How can a binder grip a site made mostly of loops, where aromatic side chains lie among acidic and basic ones? It must cover the rings while leaving each charge a partner or access to water. Here the site belongs to a SET domain-containing protein-lysine N-methyltransferase from Gammaproteobacteria, and the binder is a nanobody.

Target sequence: MSTERKIRLGNIVYRAPSRIHGNGLFAKVSINKGEYIGTYEGPAARRDGTYVLWVFEDGKEPEGRSGRNLLRYLNHQDEGNAEFDGFDLFALQDIEPHEEITFDYGGWDEI

Starting nanobody: EVQLVESGGGVVQPGGSLRLSCVASRISINFDMSAWYRQTPGNQRDWLATISSEGRTFYADSVKGRFTVSRDNAKNTVYLQMNSLRPEDTALYYCRDYTGPYWGQGTLVTVSS

Computed backbone of the complex, before any changes:
Amino acid sequence: MSTERKIRLGNIVYRAPSRIHGNGLFAKVSINKGEYIGTYEGPAARRDGTYVLWVFEDGKEPEGRSGRNLLRYLNHQDEGNAEFDGFDLFALQDIEPHEEITFDYGGWDEI
Amino acid sequence: EVQLVESGGGVVQPGGSLRLSCVASRISINFDMSAWYRQTPGNQRDWLATISSEGRTFYADSVKGRFTVSRDNAKNTVYLQMNSLRPEDTALYYCRDYTGPYWGQGTLVTVSS
């Protein structure tokens, strides 16, 4: 895990209690639609778990990561305001400071 | 303790069909993400199909259009429907569920004329 990427992510997002579940991930600053937020980082997963993100691609065996950076606090929401492209998180819409960042866990890998 | 049991293998002619089943030994039916693999002697296990916890399905190119993975939560069972079987599909077939490091013992499928 890159120290620069960890510092950058921490300048953009923070962890706080969520109305959805437990802790959530919140914007520190405005995030524009389409902007890269961060990468889901951690060791390769061999089994599912609370903080495991699986990336599905047609024709390929799924890949999982056991999240160890702030993105592990992302909560699921139908029609969330962010989405993953692989392990990279992008904003689907403008996100205001202190707005919770969410993604649709059941969504596709494509935009 | 979870044990996975595959069944439904057998001998079938080319072009035939088989349906494999995979059950968990416990009555609790929280299959998460499940997958099917196969193995021929001297080779590593090949991934064939995955069904996600939400029920989305994904297939290796070699079996897409011929194999269908499904899950019946009421029966605590994952299935692999195999159609248009070819001699190259002869293998030991394994299921896996990602709630833990669980593999079954496998069920043998032989496709021969």

Numbering runs sequentially along each chain, with no antibody scheme, and residues are the binder's unless marked as the target's. All structures and changes in binding are predictions, with nothing measured. Each variant is made from and compared with the working design, the best so far.

## Variant 1

Q: S52 in CDR2 rests against target F56. Y98 in CDR3 contacts target W54 and shares a backbone hydrogen bond with target D48. What does S52->G + Y98->F do?

A: The modelled interaction gets much weaker. No reliable pose emerges, so contacts cannot explain the loss.

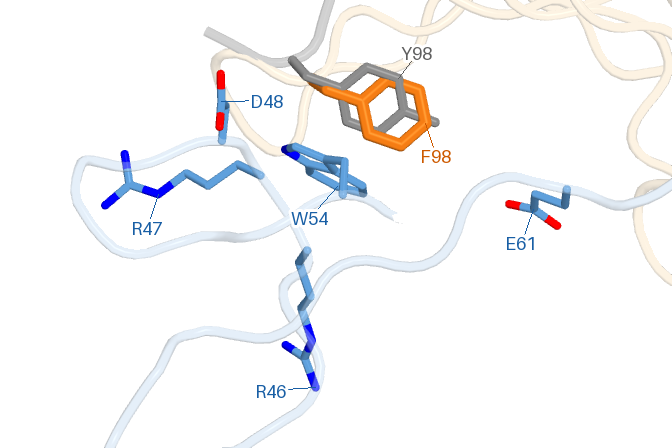
Y98->F near target R47, D48 and W54, with the old side chain gray, the new one orange and target residues blue. In every panel, a dashed line is a polar contact in that particular model; a bond that most other predictions lack is treated as absent in the text.

## Variant 2

Q: G100 grazes target R47, and Y98 lies against target W54. How does Y98->F + G100->N fare?

A: Predicted binding weakens sharply, and the nanobody's placement is uncertain. Glycine may permit a backbone shape that CDR3 needs, but neither replacement is isolated.

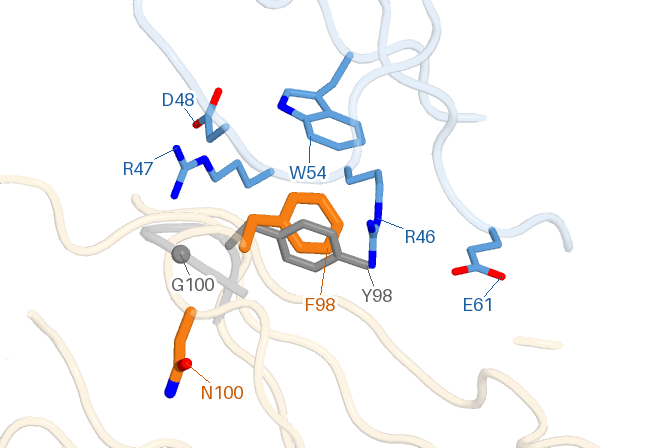
Y98->F + G100->N, laid onto the earlier pose near target R47, D48 and W54.

## Variant 3

Q: S52 touches target F56, and E54 touches target G106. What follows from S52->T + E54->W?

A: The modelled interaction holds steady. Threonine keeps the contact and the tryptophan reaches target F56 and D109, without evident benefit. Neither is kept.

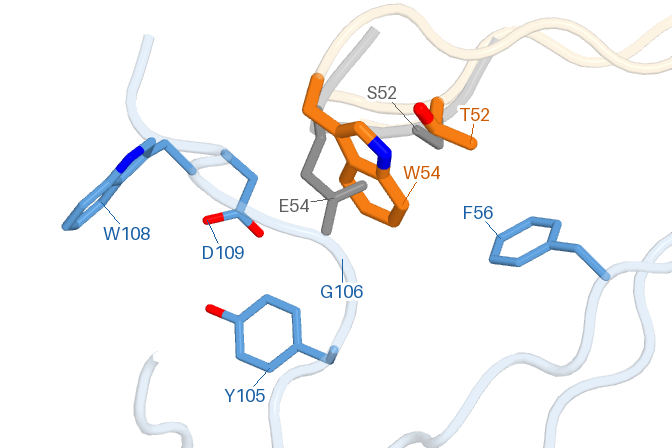
S52->T + E54->W near target F56, G106 and D109.

## Variant 4

Q: R96 hydrogen-bonds to the backbone of target R46, and Y98 meets target D48 and W54. What about R96->I + Y98->N?

A: The modelled interaction becomes far weaker, with no dependable pose. Removing both a hydrogen-bonding arginine and an aromatic ring may unseat CDR3.

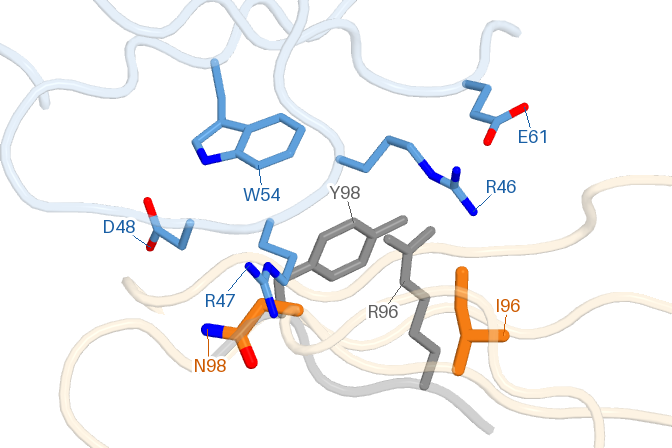
R96->I + Y98->N near target R46, D48 and W54.

## Variant 5

Q: S52 contacts target F56, while P101 in CDR3 just brushes target R47. What does S52->T + P101->D bring?

A: The modelled interaction gets much stronger, and this becomes the working design. T52 stays on target F56, D101 settles against target R46, and T99 gains a backbone hydrogen bond to target R47. An acid beside two arginines is the likeliest cause, though threonine may contribute.

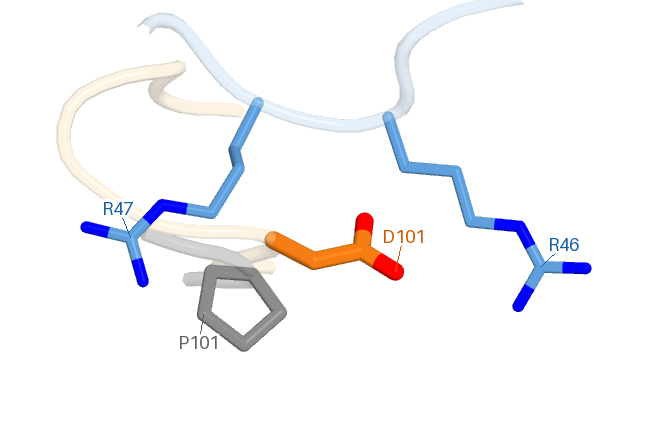
P101->D near target R46 and R47.

## Variant 6

Q: M33 in CDR1 spans target W54 and F56, and Y98 shares the tryptophan contact. How does M33->I + Y98->F compare?

A: Predicted binding is about the same, and the pair is not adopted. Both retain their contacts, and F98 adds target P62. R96 gains a salt bridge to target E61 while T99 loses its hydrogen bond, changes that may cancel.

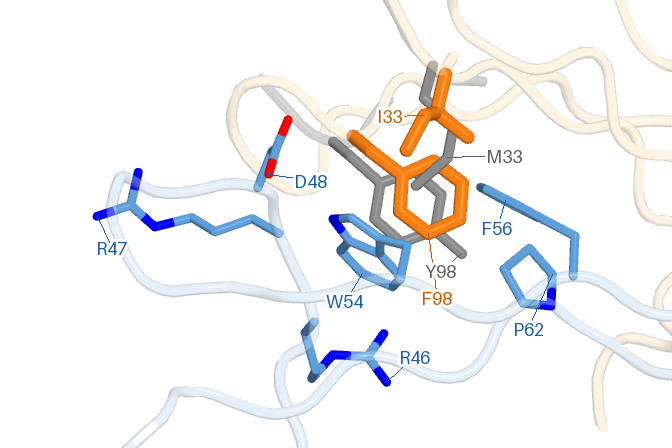
M33->I + Y98->F near target W54, F56 and P62.

## Variant 7

Q: T50 sits against target P62, and G100 skims target R46 and R47. What happens with T50->Y + G100->E?

A: A much weaker modelled interaction results, without a trustworthy pose. Tyrosine may crowd the target proline, or losing glycine may strain CDR3.

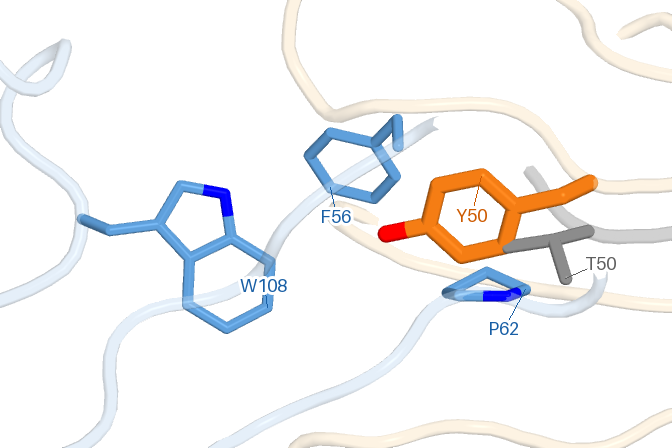
T50->Y near target F56, P62 and W108.

## Variant 8

Q: D32 lies near the like-charged target D48, and T52 touches target F56. What is the effect of D32->W + T52->L?

A: The modelled interaction hardly moves, so the working design stands. W32 covers target D48 and W54, and L52 keeps target F56. The neighbouring acids perhaps cost little to begin with.

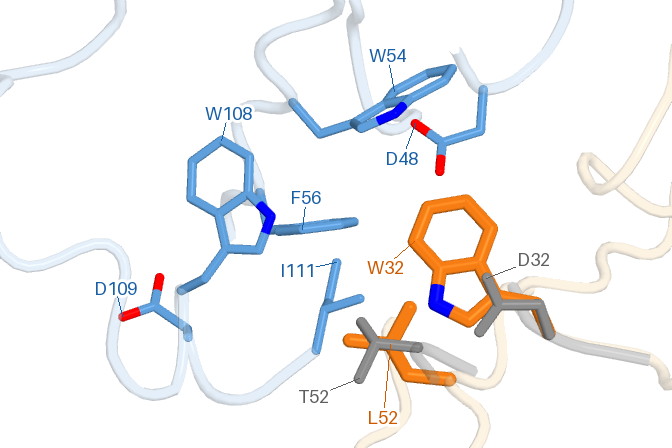
D32->W + T52->L near target D48, W54 and F56.

## Variant 9

Q: E54 now has no lasting contact, while R96 bonds to the backbone of target R46. What do the charge reversals E54->K + R96->E do?

A: They greatly weaken the modelled interaction and leave the pose unresolved. Glutamate cannot donate arginine's hydrogen bond and may repel target E61, although the lysine could also matter.

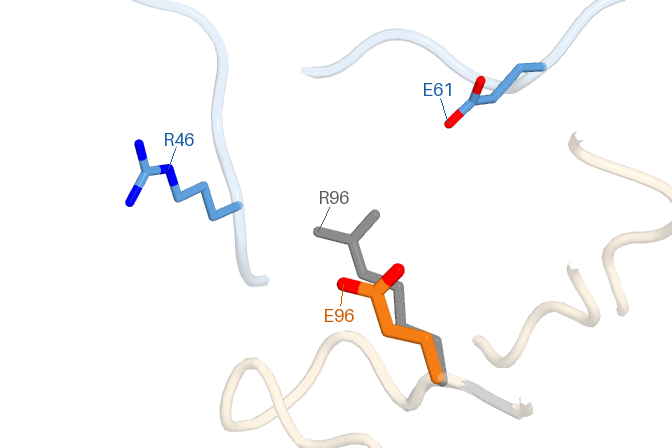
R96->E, laid onto the earlier pose near target R46 and E61.

## Variant 10

Q: R56 in CDR2 hydrogen-bonds to the backbone of target W108, and Y98 engages target D48 and W54. How does R56->Y + Y98->V turn out?

A: Predicted binding is far weaker. Y56 finds no stable partner. V98 still touches target W54, but the backbone bonds to target D48 and R47 disappear. Both loops probably lose anchorage.

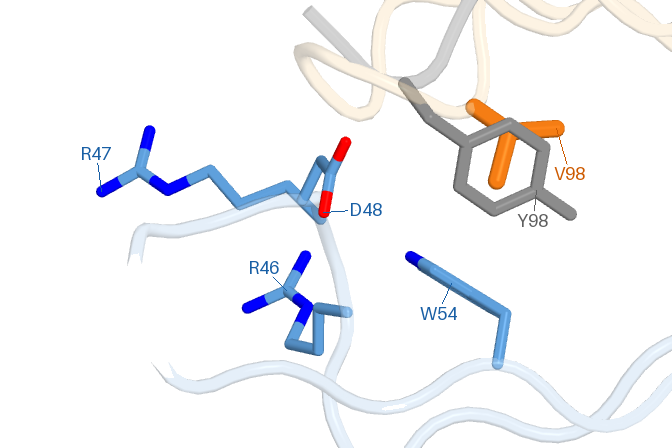
Y98->V near target R47, D48 and W54.

## Variant 11

Q: In CDR2, S53 makes no consistent contact, and F58 leans on target F56 and E57. What comes of S53->R + F58->Y?

A: The modelled interaction strengthens, and both replacements join the working design. R53 grazes target D48, Y58 keeps target F56, and Y98 gains contact with target R47. Charge attraction may help, but these small changes do not clearly explain the gain.

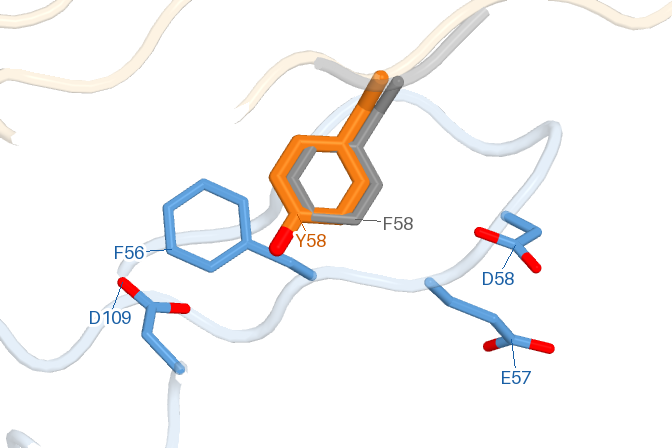
F58->Y near target F56, E57, D58 and D109.

## Variant 12

Q: Y98 contacts target R47, D48 and W54, and T99 makes a backbone hydrogen bond to target R47. What does Y98->F + T99->N change?

A: The modelled interaction is essentially unchanged, and neither is kept. R56 slips off target D109, but the contacts at both replaced positions persist, probably because they rely on ring and backbone.

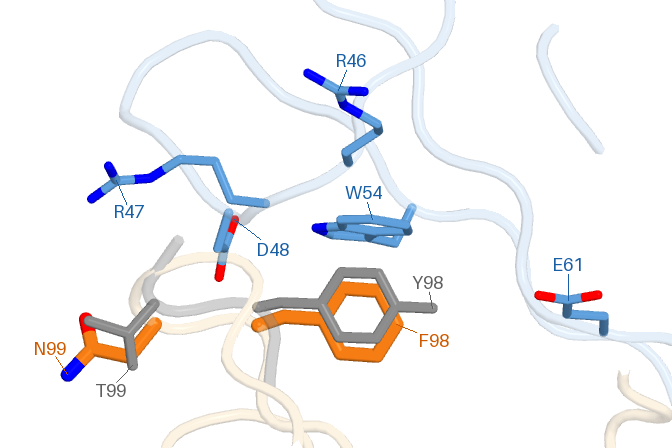
Y98->F + T99->N near target R47, D48 and W54.

## Variant 13

Q: M33 still touches target W54 and F56, and Y98 target R47, D48 and W54. What does M33->I + Y98->F do with R53 and Y58 present?

A: The modelled interaction gets much weaker, and no credible pose remains. This pair is neutral in variant 6, so either the surrounding sequence matters or the prediction is fragile.

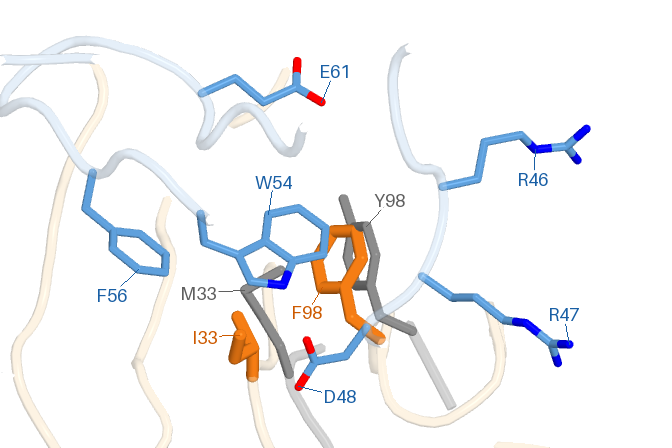
M33->I + Y98->F near target R47, W54 and F56.

## Variant 14

Q: S28 in CDR1 has no regular partner, while Y98 meets target R47, D48 and W54. How does S28->G + Y98->F fare?

A: Predicted binding gets weaker. The contacts stay the same and offer no explanation, though glycine might loosen CDR1.

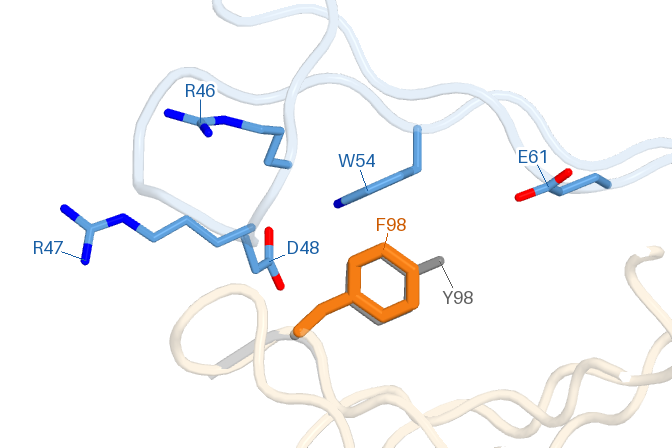
Y98->F near target R47, D48 and W54.

## Variant 15

Q: I29 makes no sustained contact, and T99 has its backbone bond to target R47. What about I29->Y + T99->N?

A: The modelled interaction stays level, and the working design remains. Y29 finds no partner, N99 preserves the bond, and R56 again stops packing against target D109 at no apparent cost.

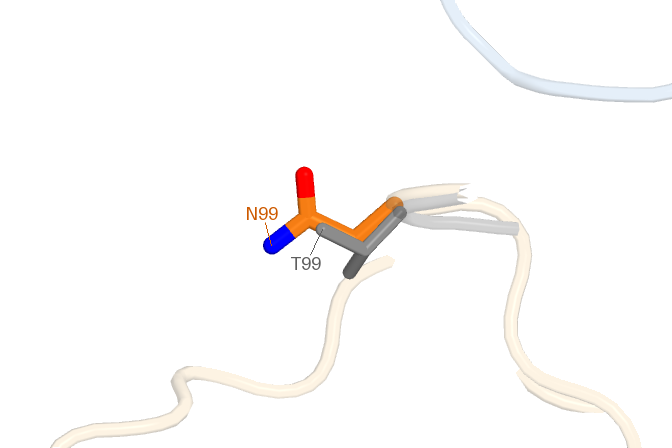
T99->N, with no target residue near enough to draw.

## Variant 16

Q: R56 now bonds to the backbone of target D109 and touches target E110, while Y58 rests on target F56. What follows from R56->E + Y58->D?

A: The modelled interaction weakens greatly and the pose shifts. E56 meets target W108. The new aspartate bonds to the backbone of target G59 but sits beside target D58, and Y59 loses its own bond to that glycine. Repulsion from this acidic region is a likely cause.

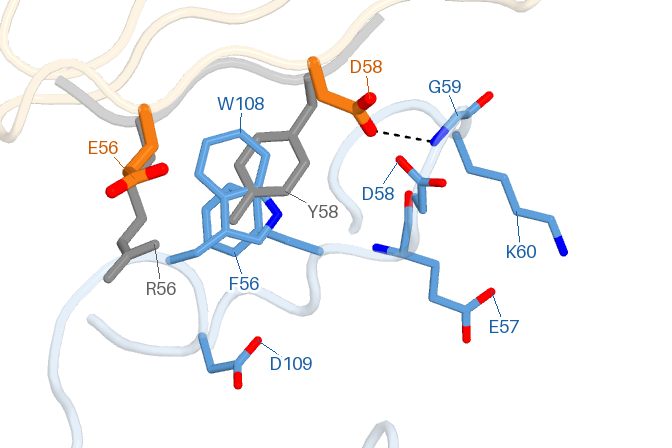
R56->E + Y58->D near target F56, D58, G59 and W108.

## Variant 17

Q: Y58 touches target F56, and D101 now forms a salt bridge with target R46. What does Y58->F + D101->R do?

A: Predicted binding becomes much weaker. F58 keeps its contact, but R101 puts a positive charge beside target R46, and Y98 loses target R47. The reversal probably dominates, although undoing Y58 may contribute.

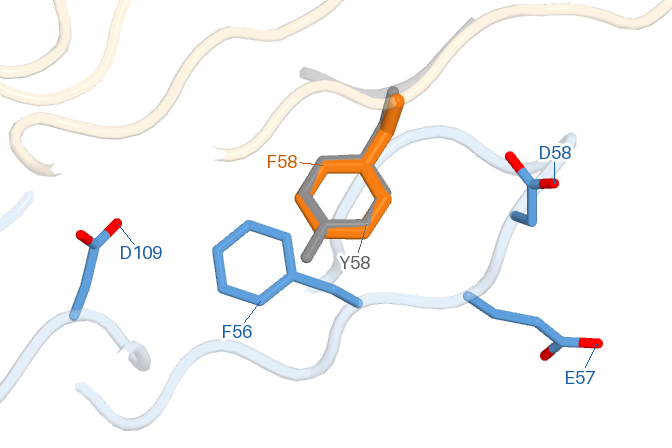
Y58->F near target F56, E57, D58 and D109.

## What the predictions favor

The best design is variant 11, carrying S52->T + S53->R + F58->Y + P101->D. Its modelled interaction is much stronger than that of the starting nanobody, and its interface is predicted with moderate confidence.

Final sequence: EVQLVESGGGVVQPGGSLRLSCVASRISINFDMSAWYRQTPGNQRDWLATITREGRTYYADSVKGRFTVSRDNAKNTVYLQMNSLRPEDTALYYCRDYTGDYWGQGTLVTVSS

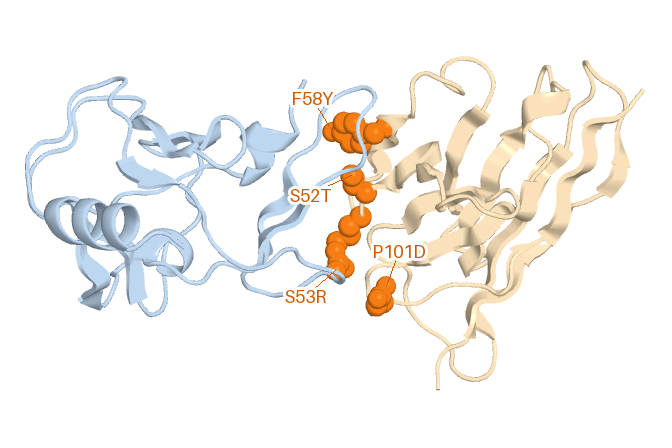
The final complex, with the target pale blue, the binder pale orange and the replaced side chains as orange spheres.

The predictions favor hydrophobic cover for target W54 and F56, supplied by M33, T52 and aromatic rings at 58 and 98. Tyrosine is the safer choice at 98, since variants with phenylalanine are at best neutral. Alongside, framework W47 lies against target residues 59 to 62, Y37 hydrogen-bonds to target E61, and the small T50 meets target P62.

Around this core, they favor charges suited to each edge: an acid at 101 for target R46, and arginine at 56 for target D109 and E110. Hydrogen bonds from R96 and the backbone at 98 and 99 hold CDR3 along target residues 46 to 48. Because the replacements come in pairs, individual roles are inferred, but the predictions argue against acids at 56, 58 or 96, a positive charge at 101, bulk at 50, replacing G100 and removing the ring at 98.